Engineer: The target is a RelE/ParE-family toxin from a type II toxin-antitoxin system in Bacteroidota, and the binder is a nanobody. Target sequence: MRYKLIIQPEVFEDIQQGIDWYNSRQKGLGKRFFNAVQHEYKTLRVNPGFQVRYDEVKCLPVKKFPYMIHYYINEESKTVVIMGVINTYLNPSIWEKRTGKIN
Starting nanobody sequence: QVQLQESGGGLVQPGGSLRLSCAASGSLGSMAKMGWYRQAPGKQREQVATIFEFGMIYYADSVKGRFTISRDNAKNTVYLQMNSLKPEDTAVYYCNARTSRGPFGGDRSWGQGTQVTVSS

Predicted starting complex, target first:
């Protein structure tokens, strides 16, 4: 069975900021970053893992980029909620602010 | 600097349609995002729809299924097709854009706004 993805509004800005960053480093790298994120979405639709606690936030690395996809699983609705696409080396406080606003 | 020119606002009956346009000019470079905000009298400005690179699109919940944002890259123009309009869609609609210059942004610009009024 496949999971439906729900992408929180903040995630669009996360991805666009990543695109801007990688394009500033090398022409075309922003698109490669975007494609890498989309590839990980395919994994989350098929096998996001299982969730021990309803409020447990999980992380999936974006291959070849220092980013993590933060998400949780609603097994009752078979839904994966994407909450962030965040650089691995950023201050955890960004994440703490978002977990206070779980929708 | 990016200059934005909005058009397409007006008076329309409930259930009607309007198409807003926003043409960008000036030092465009690569456009990171273009989109629409609106502000009704006595309310805060809210994001309505934004188109990012590679087909990423945000819609506010209040407009999903009724509004469609699109972009003509050749004309550097973003469109907002507004269908099934309701009185609560009455507002000044503002175009917003940002270029992809540097790691954390580029030029950001606002249009002057176009009035949309939905009334019998």
């Amino acid at each position: 069975m496949r999971y439906k993805l729900i992408i929180q509004p903040e995630v669009f800005e996360d991805i666009q900021q990543g695109i801007d960053w990688y394009n500033s480093r090398q022409k075309g790298l922003g698109k490669r970053f975007f494609n890498a994120v989309q590839h990980e979405y395919k994994t989350l639709r098929v096998n996001p893992g299982f969730q021990v606690r309803y409020d447990e936030v999980k992380c999936l690395p974006v291959k070849k980029f220092p980013y993590m996809i933060h998400y949780y699983i609603n097994e009752e609705s078979k839904t994966v909620v994407i909450m962030g696409v965040i650089n691995t080396y950023l201050n955890p406080s960004i994440w703490e602010k978002r977990t206070g606003k779980i929708n | 600097q990016v200059q934005l020119q909005e058009s397409g606002g007006g008076l329309v009956q409930p259930g009607g349609s309007l198409r807003l346009s926003c043409a960008a000019s000036g030092s465009l470079g690569s456009m990171a995002k273009m989109g629409w905000y609106r502000q009704a009298p006595g309310k805060q400005r809210e994001q309505v729809a934004t188109i990012f690179e590679f087909g990423m699109i945000y819609y506010a919940d209040s407009v999903k299924g009724r509004f469609t944002i699109s972009r003509d890259n050749a004309k550097n123009t973003v469109y907002l097709q507004m269908n099934s309009l309701k009185p609560e869609d009455t507002a000044v609609y503002y175009c917003n854009a940002r270029t992809s210059r540097g790691p954390f942004g580029g030029d950001r610009s606002w249009g002057q706004g176009t009035q949309v009024t939905v009334s019998s």
Residues are counted straight along each chain, not by an antibody scheme. Where does the nanobody sit?

Analyst: On a helical face of the toxin. Phe12, Ile15, Ile19 and Phe34 give the site greasy patches, while Glu13 and Asp20 add negative charge. From the binder's CDR2, Phe52 lies against Phe12, Glu13 and Gln16; Glu53 hydrogen-bonds to Gln16; Phe54 sits among Ile19, Gly30, Lys31 and Phe34; Met56 meets Ile15, Gln16 and Phe34. In CDR1, Ala32 touches Gln16 and Lys33 forms a salt bridge with Glu13. In CDR3, Arg98 pairs with Asp20. The structures and all effects on binding are computed, read from a prediction model's scoring of the interface, not measured; whether any design really binds is unknown.

Engineer: Is Phe52His + Glu53Tyr + Phe54Ser + Met56Gln deleterious to binding of the target?

Analyst: Yes, strongly deleterious by prediction, so the starting design stays the best design so far. The model no longer places the binder reliably, so the new contacts can't be read. The old ones suggest a reason: three nonpolar side chains that met the target's Phe12, Ile15, Ile19 and Phe34 all become more polar. The four mutations came together, so none can be blamed alone.

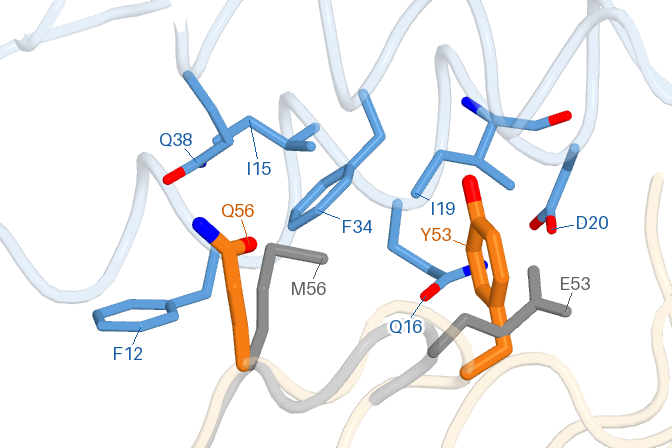
Glu53Tyr and Met56Gln laid onto the earlier pose, old side chains gray, new ones orange, and target residues including Phe12, Ile15, Gln16 and Phe34 blue. In every panel, a dashed line is a polar contact in that particular model; the discussion ignores those that don't recur across predictions.

Engineer: Verdict on Phe52Gly + Phe54Ile + Ile57Gly?

Analyst: Detrimental, with a large predicted loss; the candidate is dropped. Again the modelled placement is too uncertain to show new contacts. Phe52 covered the target's Phe12, Glu13 and Gln16, and Phe54 filled the area around Ile19 and Phe34, while Ile57 only grazed Phe12. A likely reason is lost contact area, since glycine has no side chain to offer and isoleucine has no aromatic ring.

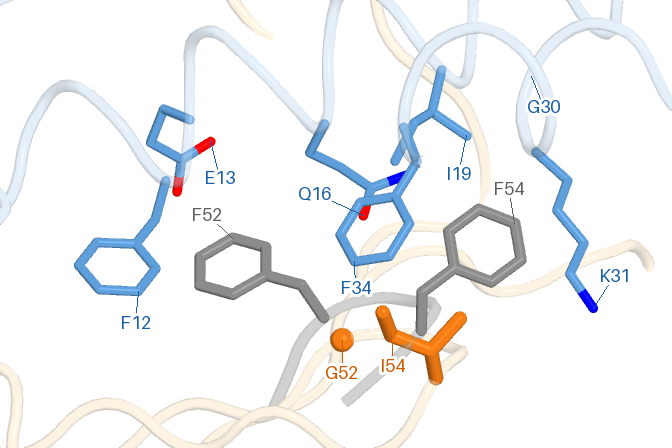
Phe54Ile and Phe52Gly laid onto the earlier pose, beside the target's Phe12, Glu13, Gln16, Ile19 and Phe34.

Engineer: Had the designers chosen Phe54Tyr + Ser100Pro, would the binder hold onto the target more firmly?

Analyst: Yes, more firmly, by a plain predicted margin, and this becomes the best design so far. Tyr54 keeps Phe54's contacts with Ile19, Gly30, Lys31 and Phe34, and its side chain adds hydrogen bonds to Asn23 and to the backbone of Lys31. In CDR3, Pro100 gives up Ser100's hydrogen bond to Asp20, though the backbone of the binder's Arg101 now makes one there. The inference is that a ring with a polar tip suits this mixed pocket, but the two mutations were not separated.

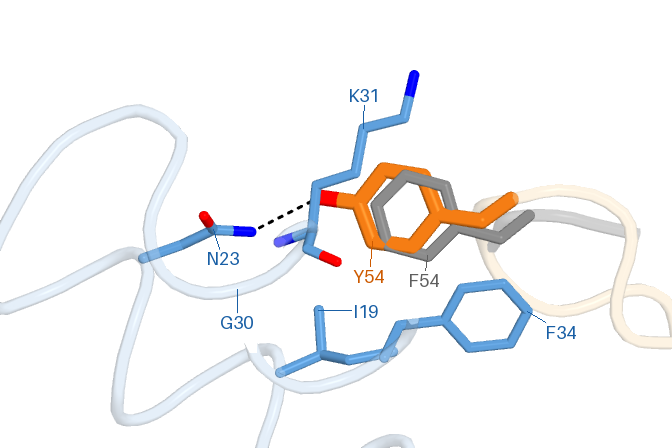
Phe54Tyr, with the target's Ile19, Asn23, Gly30, Lys31 and Phe34.

Engineer: Say whether Ala32Phe + Phe52Leu + Tyr54Glu + Arg98Gly raises binding.

Analyst: It doesn't; predicted binding falls a long way, and the best design so far is unchanged. No trustworthy new pose emerges. At stake were Ala32's contact with Gln16, Phe52's contacts around Phe12, Tyr54's ring and hydrogen bonds, and Arg98's salt bridge with Asp20. Glu54 probably hurts by putting a charge beside the target's Ile19 and Phe34, but its share can't be isolated.

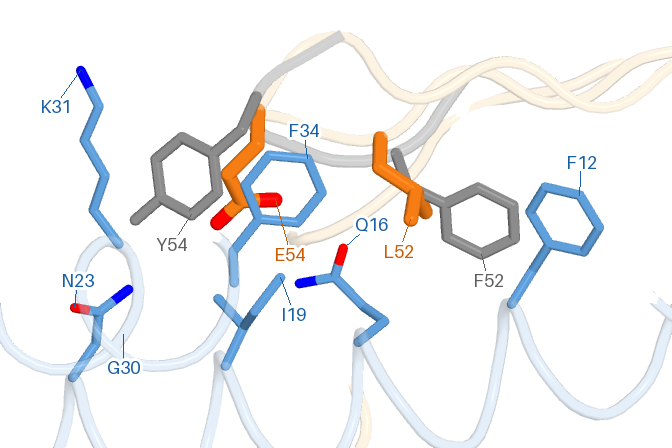
Tyr54Glu and Phe52Leu laid onto the earlier pose, near the target's Phe12, Gln16, Ile19, Asn23 and Phe34.

Engineer: Does Phe52His + Tyr54His + Arg98Leu sacrifice binding strength?

Analyst: Yes, a great deal of predicted strength is sacrificed, and the candidate is not carried forward. The model can't settle on a binding arrangement. Histidine is smaller than phenylalanine or tyrosine and more polar than phenylalanine, so it may fill the space by Phe12 and Phe34 poorly. Leu98 also cannot form the salt bridge that Arg98 made with Asp20. Which change matters most stays open.

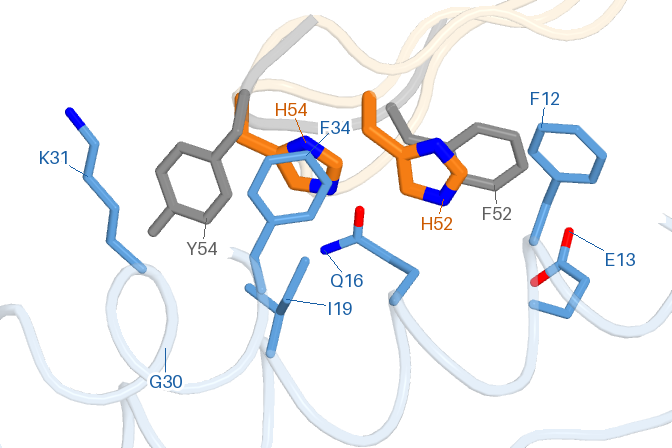
Tyr54His and Phe52His laid onto the earlier pose, with the target's Phe12, Glu13, Ile19, Lys31 and Phe34.

Engineer: I am working through a panel of designs: does Ala32Gly + Met56Ile + Pro100Ala make the binder stick better to the target?

Analyst: No, it makes predicted binding much worse, so the best design so far stands. Ala32 touched Gln16, Met56 reached Phe12, Ile15, Gln16 and Phe34, and Pro100 had only a marginal contact with Asp20. These are modest swaps, and the new contacts are unreadable. Isoleucine's branched, shorter side chain may fit Met56's place less well, but the contacts don't really explain so large a drop.

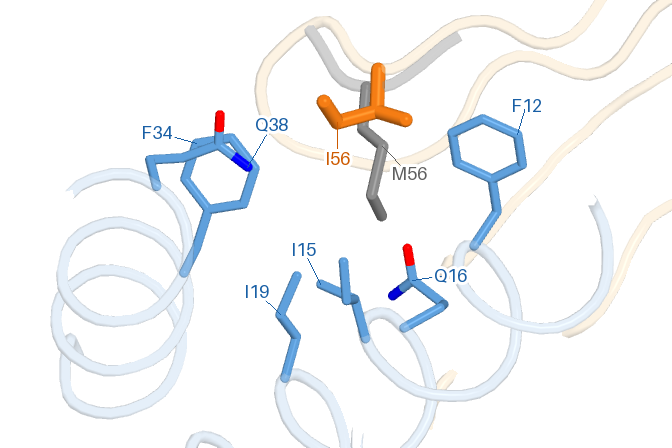
Met56Ile, with the target's Phe12, Ile15, Gln16, Ile19 and Phe34.

Engineer: Is Ala32Tyr + Tyr54Phe + Met56Gln deleterious?

Analyst: Yes, deleterious by a wide predicted margin; the candidate is set aside. Tyr54Phe removes the group that hydrogen-bonds to Asn23 and the Lys31 backbone, yet the starting design carried Phe54 and still had a readable pose. Suspicion therefore shifts to the other two: a bulky Tyr32 where small Ala32 met Gln16, or a polar Gln56 facing the target's Phe12, Ile15 and Phe34. The trial doesn't say which.

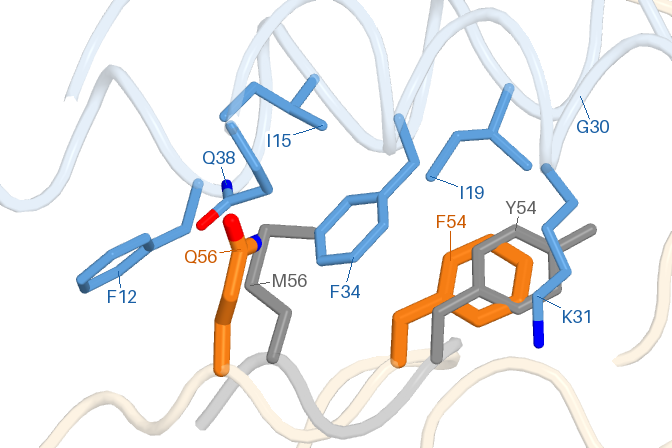
Tyr54Phe and Met56Gln, with the target's Phe12, Ile15, Ile19, Lys31 and Phe34.

Engineer: Verdict on Leu28Ile + Ala32Ser + Arg108Asp?

Analyst: Neutral: predicted binding is about the same, and the best design so far is kept. Ser32 still rests against Gln16, as Ala32 did, which fits its similar size. Positions 28 and 108 have no steady target contact before or after. Elsewhere, Arg98's salt bridge and Arg101's backbone hydrogen bond to Asp20 disappear, while the binder's Pro103 gains contact with Trp21. Those CDR3 contacts may therefore add little, or their loss may be offset.

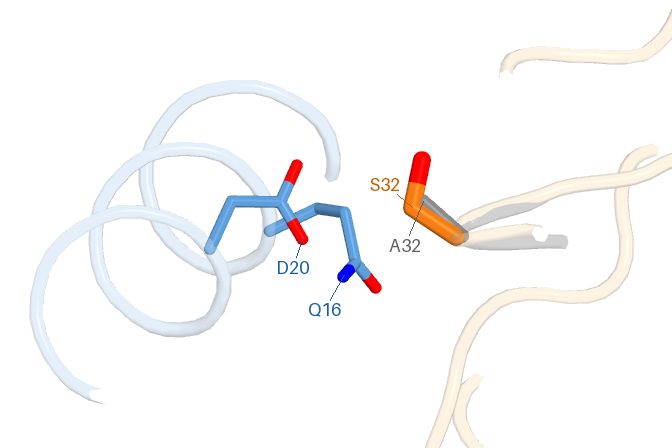
Ala32Ser, with the target's Gln16 and Asp20.

Engineer: Had the designers chosen Glu53Asp + Tyr58Asp, would the binder hold on more firmly?

Analyst: No, far less firmly by prediction, and the best design so far remains. Glu53 hydrogen-bonded to Gln16 through both backbone and side chain, with its negative charge near the target's Asp20. Asp53 keeps that charge on a shorter side chain. Tyr58 lay against Pro9 and Phe12, where Asp58 offers a small charged group instead of a ring. That mismatch is a plausible reason, though the pose is too doubtful to confirm it and the mutations came as a pair.

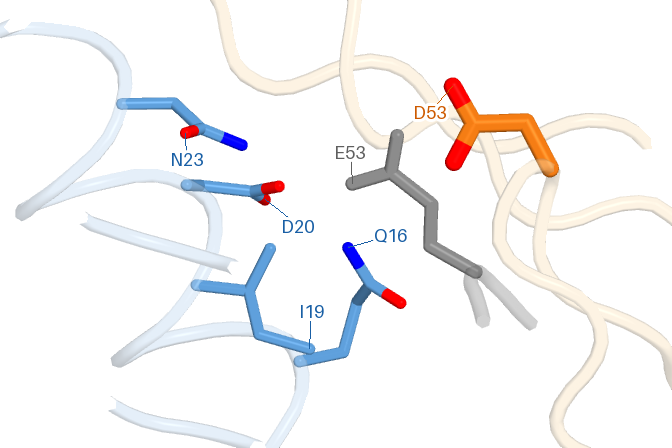
Glu53Asp laid onto the earlier pose, near the target's Gln16, Ile19, Asp20 and Asn23.

Engineer: Say whether Ala32Thr + Tyr54Val + Arg101Ser raises binding.

Analyst: It doesn't; it lowers predicted binding severely, and nothing is carried forward. Tyr54 had contacts with Ile19, Gly30, Lys31 and Phe34 plus two hydrogen bonds. Val54 has neither the ring nor the polar group, which probably contributes. Thr32 is bulkier than the alanine that met Gln16, and Ser101 replaces the residue whose backbone bonded to Asp20. Without a dependable pose, the blame stays shared.

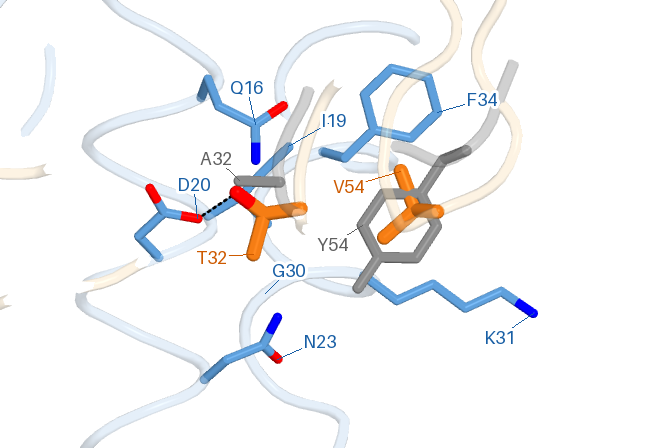
Tyr54Val and Ala32Thr, with the target's Gln16, Ile19, Asn23, Lys31 and Phe34.

Engineer: Does Phe52Tyr + Glu53Ser + Asp107Glu sacrifice binding strength?

Analyst: No, predicted strength plainly improves, and this is the new best design so far. Tyr52 keeps the contacts with Phe12, Glu13 and Gln16 and adds a hydrogen bond to Glu13. Ser53 retains both hydrogen bonds to Gln16 and gains contact with Ile19. It also removes a negative charge from near the target's Asp20, a likely benefit. Position 107 has no steady contact in either version. The gain belongs to the set, not to one mutation.

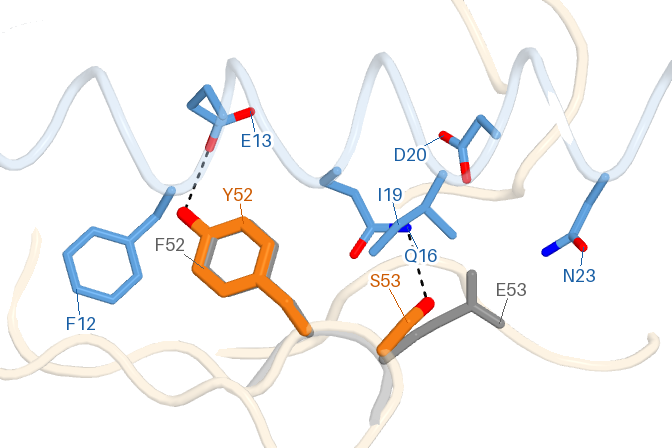
Phe52Tyr and Glu53Ser, with the target's Phe12, Glu13, Gln16, Ile19 and Asp20.

Engineer: Does Gly55Asp + Arg101Ser + Pro103Arg + Arg108Asp make the binder stick better?

Analyst: Yes, it improves predicted binding by a plain margin and becomes the best design so far. The contacts don't explain why. Positions 55, 103 and 108 have no steady target contact before or after, Ser101 only brushes Asp20 and Trp21, and Arg98 even loses its salt bridge with Asp20. What can be said is that Ser101 is acceptable in this setting, despite appearing in an earlier failed combination.

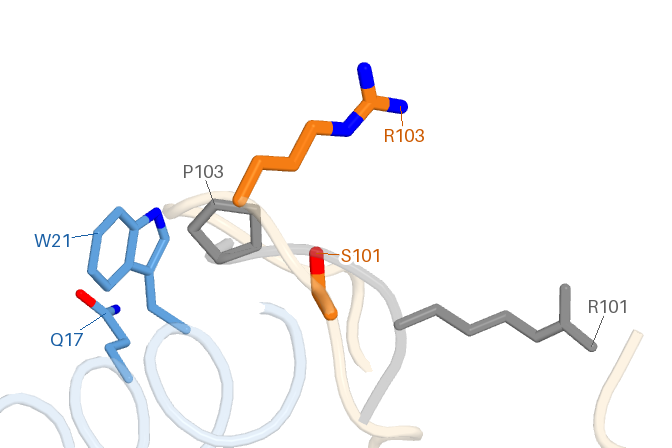
Arg101Ser and Pro103Arg, with the target's Gln17 and Trp21.

Engineer: Is Tyr52Arg + Ser53Asn + Tyr54Asn deleterious?

Analyst: Yes, highly deleterious by prediction, so the best design so far is retained. Tyr52 and Tyr54 supplied rings against Phe12 and Phe34 along with hydrogen bonds to Glu13, Asn23 and the Lys31 backbone; Ser53 bonded to Gln16 and touched Ile19. Arg52 could in principle attract Glu13, and Asn54 is still polar, but both rings are gone. Their loss is the likeliest reason, although no reliable pose shows what replaces them.

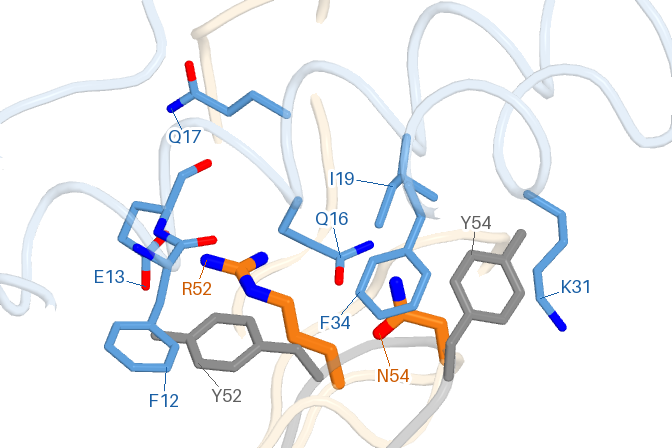
Tyr52Arg and Tyr54Asn laid onto the earlier pose, near the target's Phe12, Glu13, Gln16, Ile19 and Phe34.

Engineer: Verdict on Tyr54Leu + Met56Phe + Pro100Leu?

Analyst: Detrimental, a plain predicted loss rather than a collapse, and the candidate is not adopted. Here the new contacts are readable. Leu54 still meets Ile19, Lys31 and Phe34 but loses Gly30 and both hydrogen bonds. Phe56 adds Gln16 and Ile19 to Met56's contacts, Leu100 now rests on Asp20, and Ser53 loses Ile19. The inference is that extra nonpolar contact doesn't make up for Tyr54's lost hydrogen bonds.

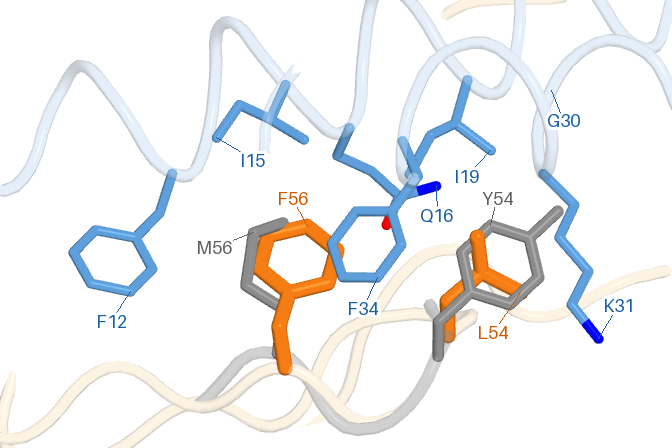
Tyr54Leu and Met56Phe, with the target's Phe12, Ile15, Ile19, Gly30, Lys31 and Phe34.

Engineer: Had the designers chosen Met34Ile + Phe104Thr + Gly105Pro, would the binder hold on more firmly?

Analyst: No, about as firmly as before by prediction, so the best design so far is kept. Thr104 loses Phe104's contact with Gln17, position 105 stays at the edge of that same residue, and position 34 has no steady target contact either way. The Gln17 contact probably contributes little, unless another change compensates.

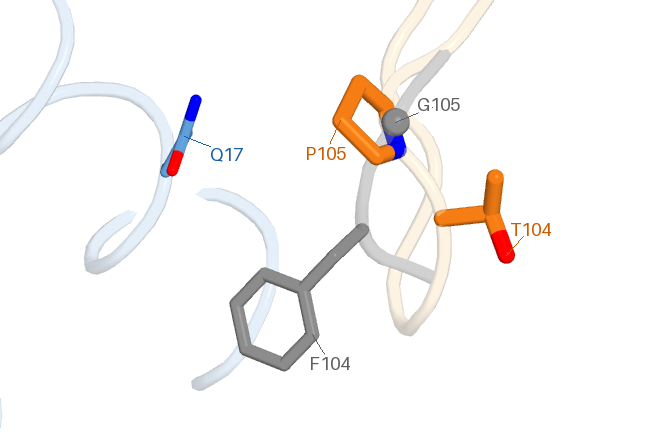
Phe104Thr and Gly105Pro, the old binder laid onto the new pose, with the target's Gln17.

Engineer: Say whether Tyr54Glu + Ser101Arg raises binding.

Analyst: It doesn't; predicted binding drops sharply, and the best design so far stands. Arg101 was present in earlier designs with readable poses, so Glu54 is the stronger suspect. It replaces a ring among Ile19 and Phe34 with a charged chain, and Lys31 nearby evidently doesn't rescue the pair. The pose is too uncertain to go further.

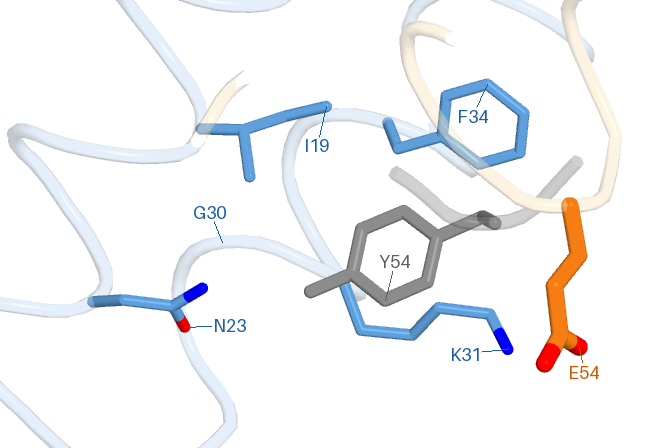
Tyr54Glu laid onto the earlier pose, with the target's Ile19, Asn23, Gly30, Lys31 and Phe34.

Engineer: Which design finishes as the overall best?

Analyst: The one carrying Phe52Tyr, Glu53Ser, Phe54Tyr, Gly55Asp, Ser100Pro, Arg101Ser, Pro103Arg, Asp107Glu and Arg108Asp. It is predicted to bind far better than the starting nanobody, with a confident modelled interface. Final sequence: QVQLQESGGGLVQPGGSLRLSCAASGSLGSMAKMGWYRQAPGKQREQVATIYSYDMIYYADSVKGRFTISRDNAKNTVYLQMNSLKPEDTAVYYCNARTPSGRFGGEDSWGQGTQVTVSS

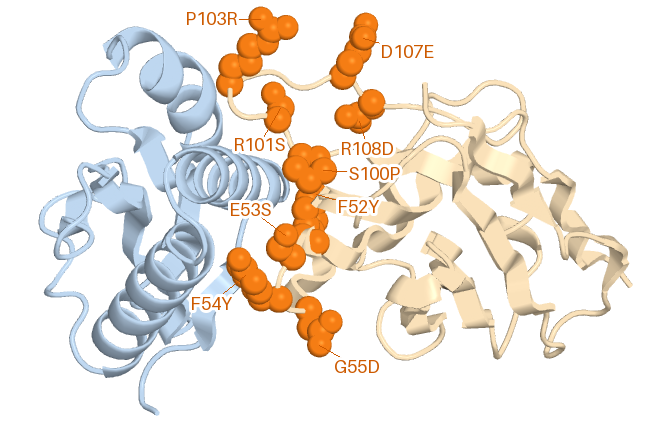
The whole final complex, target pale blue and binder pale orange, with the side chains that differ from the start as orange spheres.

Engineer: What does this target want from a binder?

Analyst: The predictions favor a CDR2-centered interface. Position 54 wants tyrosine: a ring for Ile19 and Phe34, and a polar group for Asn23 and the Lys31 backbone. Phenylalanine served in the starting design, leucine came with a plain loss, and smaller, more polar or charged replacements appeared only in severe failures. Position 52 also favors an aromatic residue, with tyrosine adding a bond to Glu13.

At 53, small, uncharged serine suits Gln16 and avoids a negative charge near Asp20. At 56, methionine is the safest choice beside Phe12, Ile15 and Phe34; glutamine, isoleucine and phenylalanine all came in losing sets. Tyr58 appears worth keeping against Pro9 and Phe12. Position 32 accepts alanine or serine by Gln16, while larger residues, and glycine, came only in failed combinations.

Lys33 pairs with Glu13 throughout and was never varied. Arg98 ends up paired with Glu13 as well, so a positive charge there is reasonable, though its separate value is untested. The rest of CDR3 looks more forgiving. Above all, avoid stripping the rings from 52 and 54 or placing a negative charge at 54; most of these lessons come from combined mutations and keep that doubt.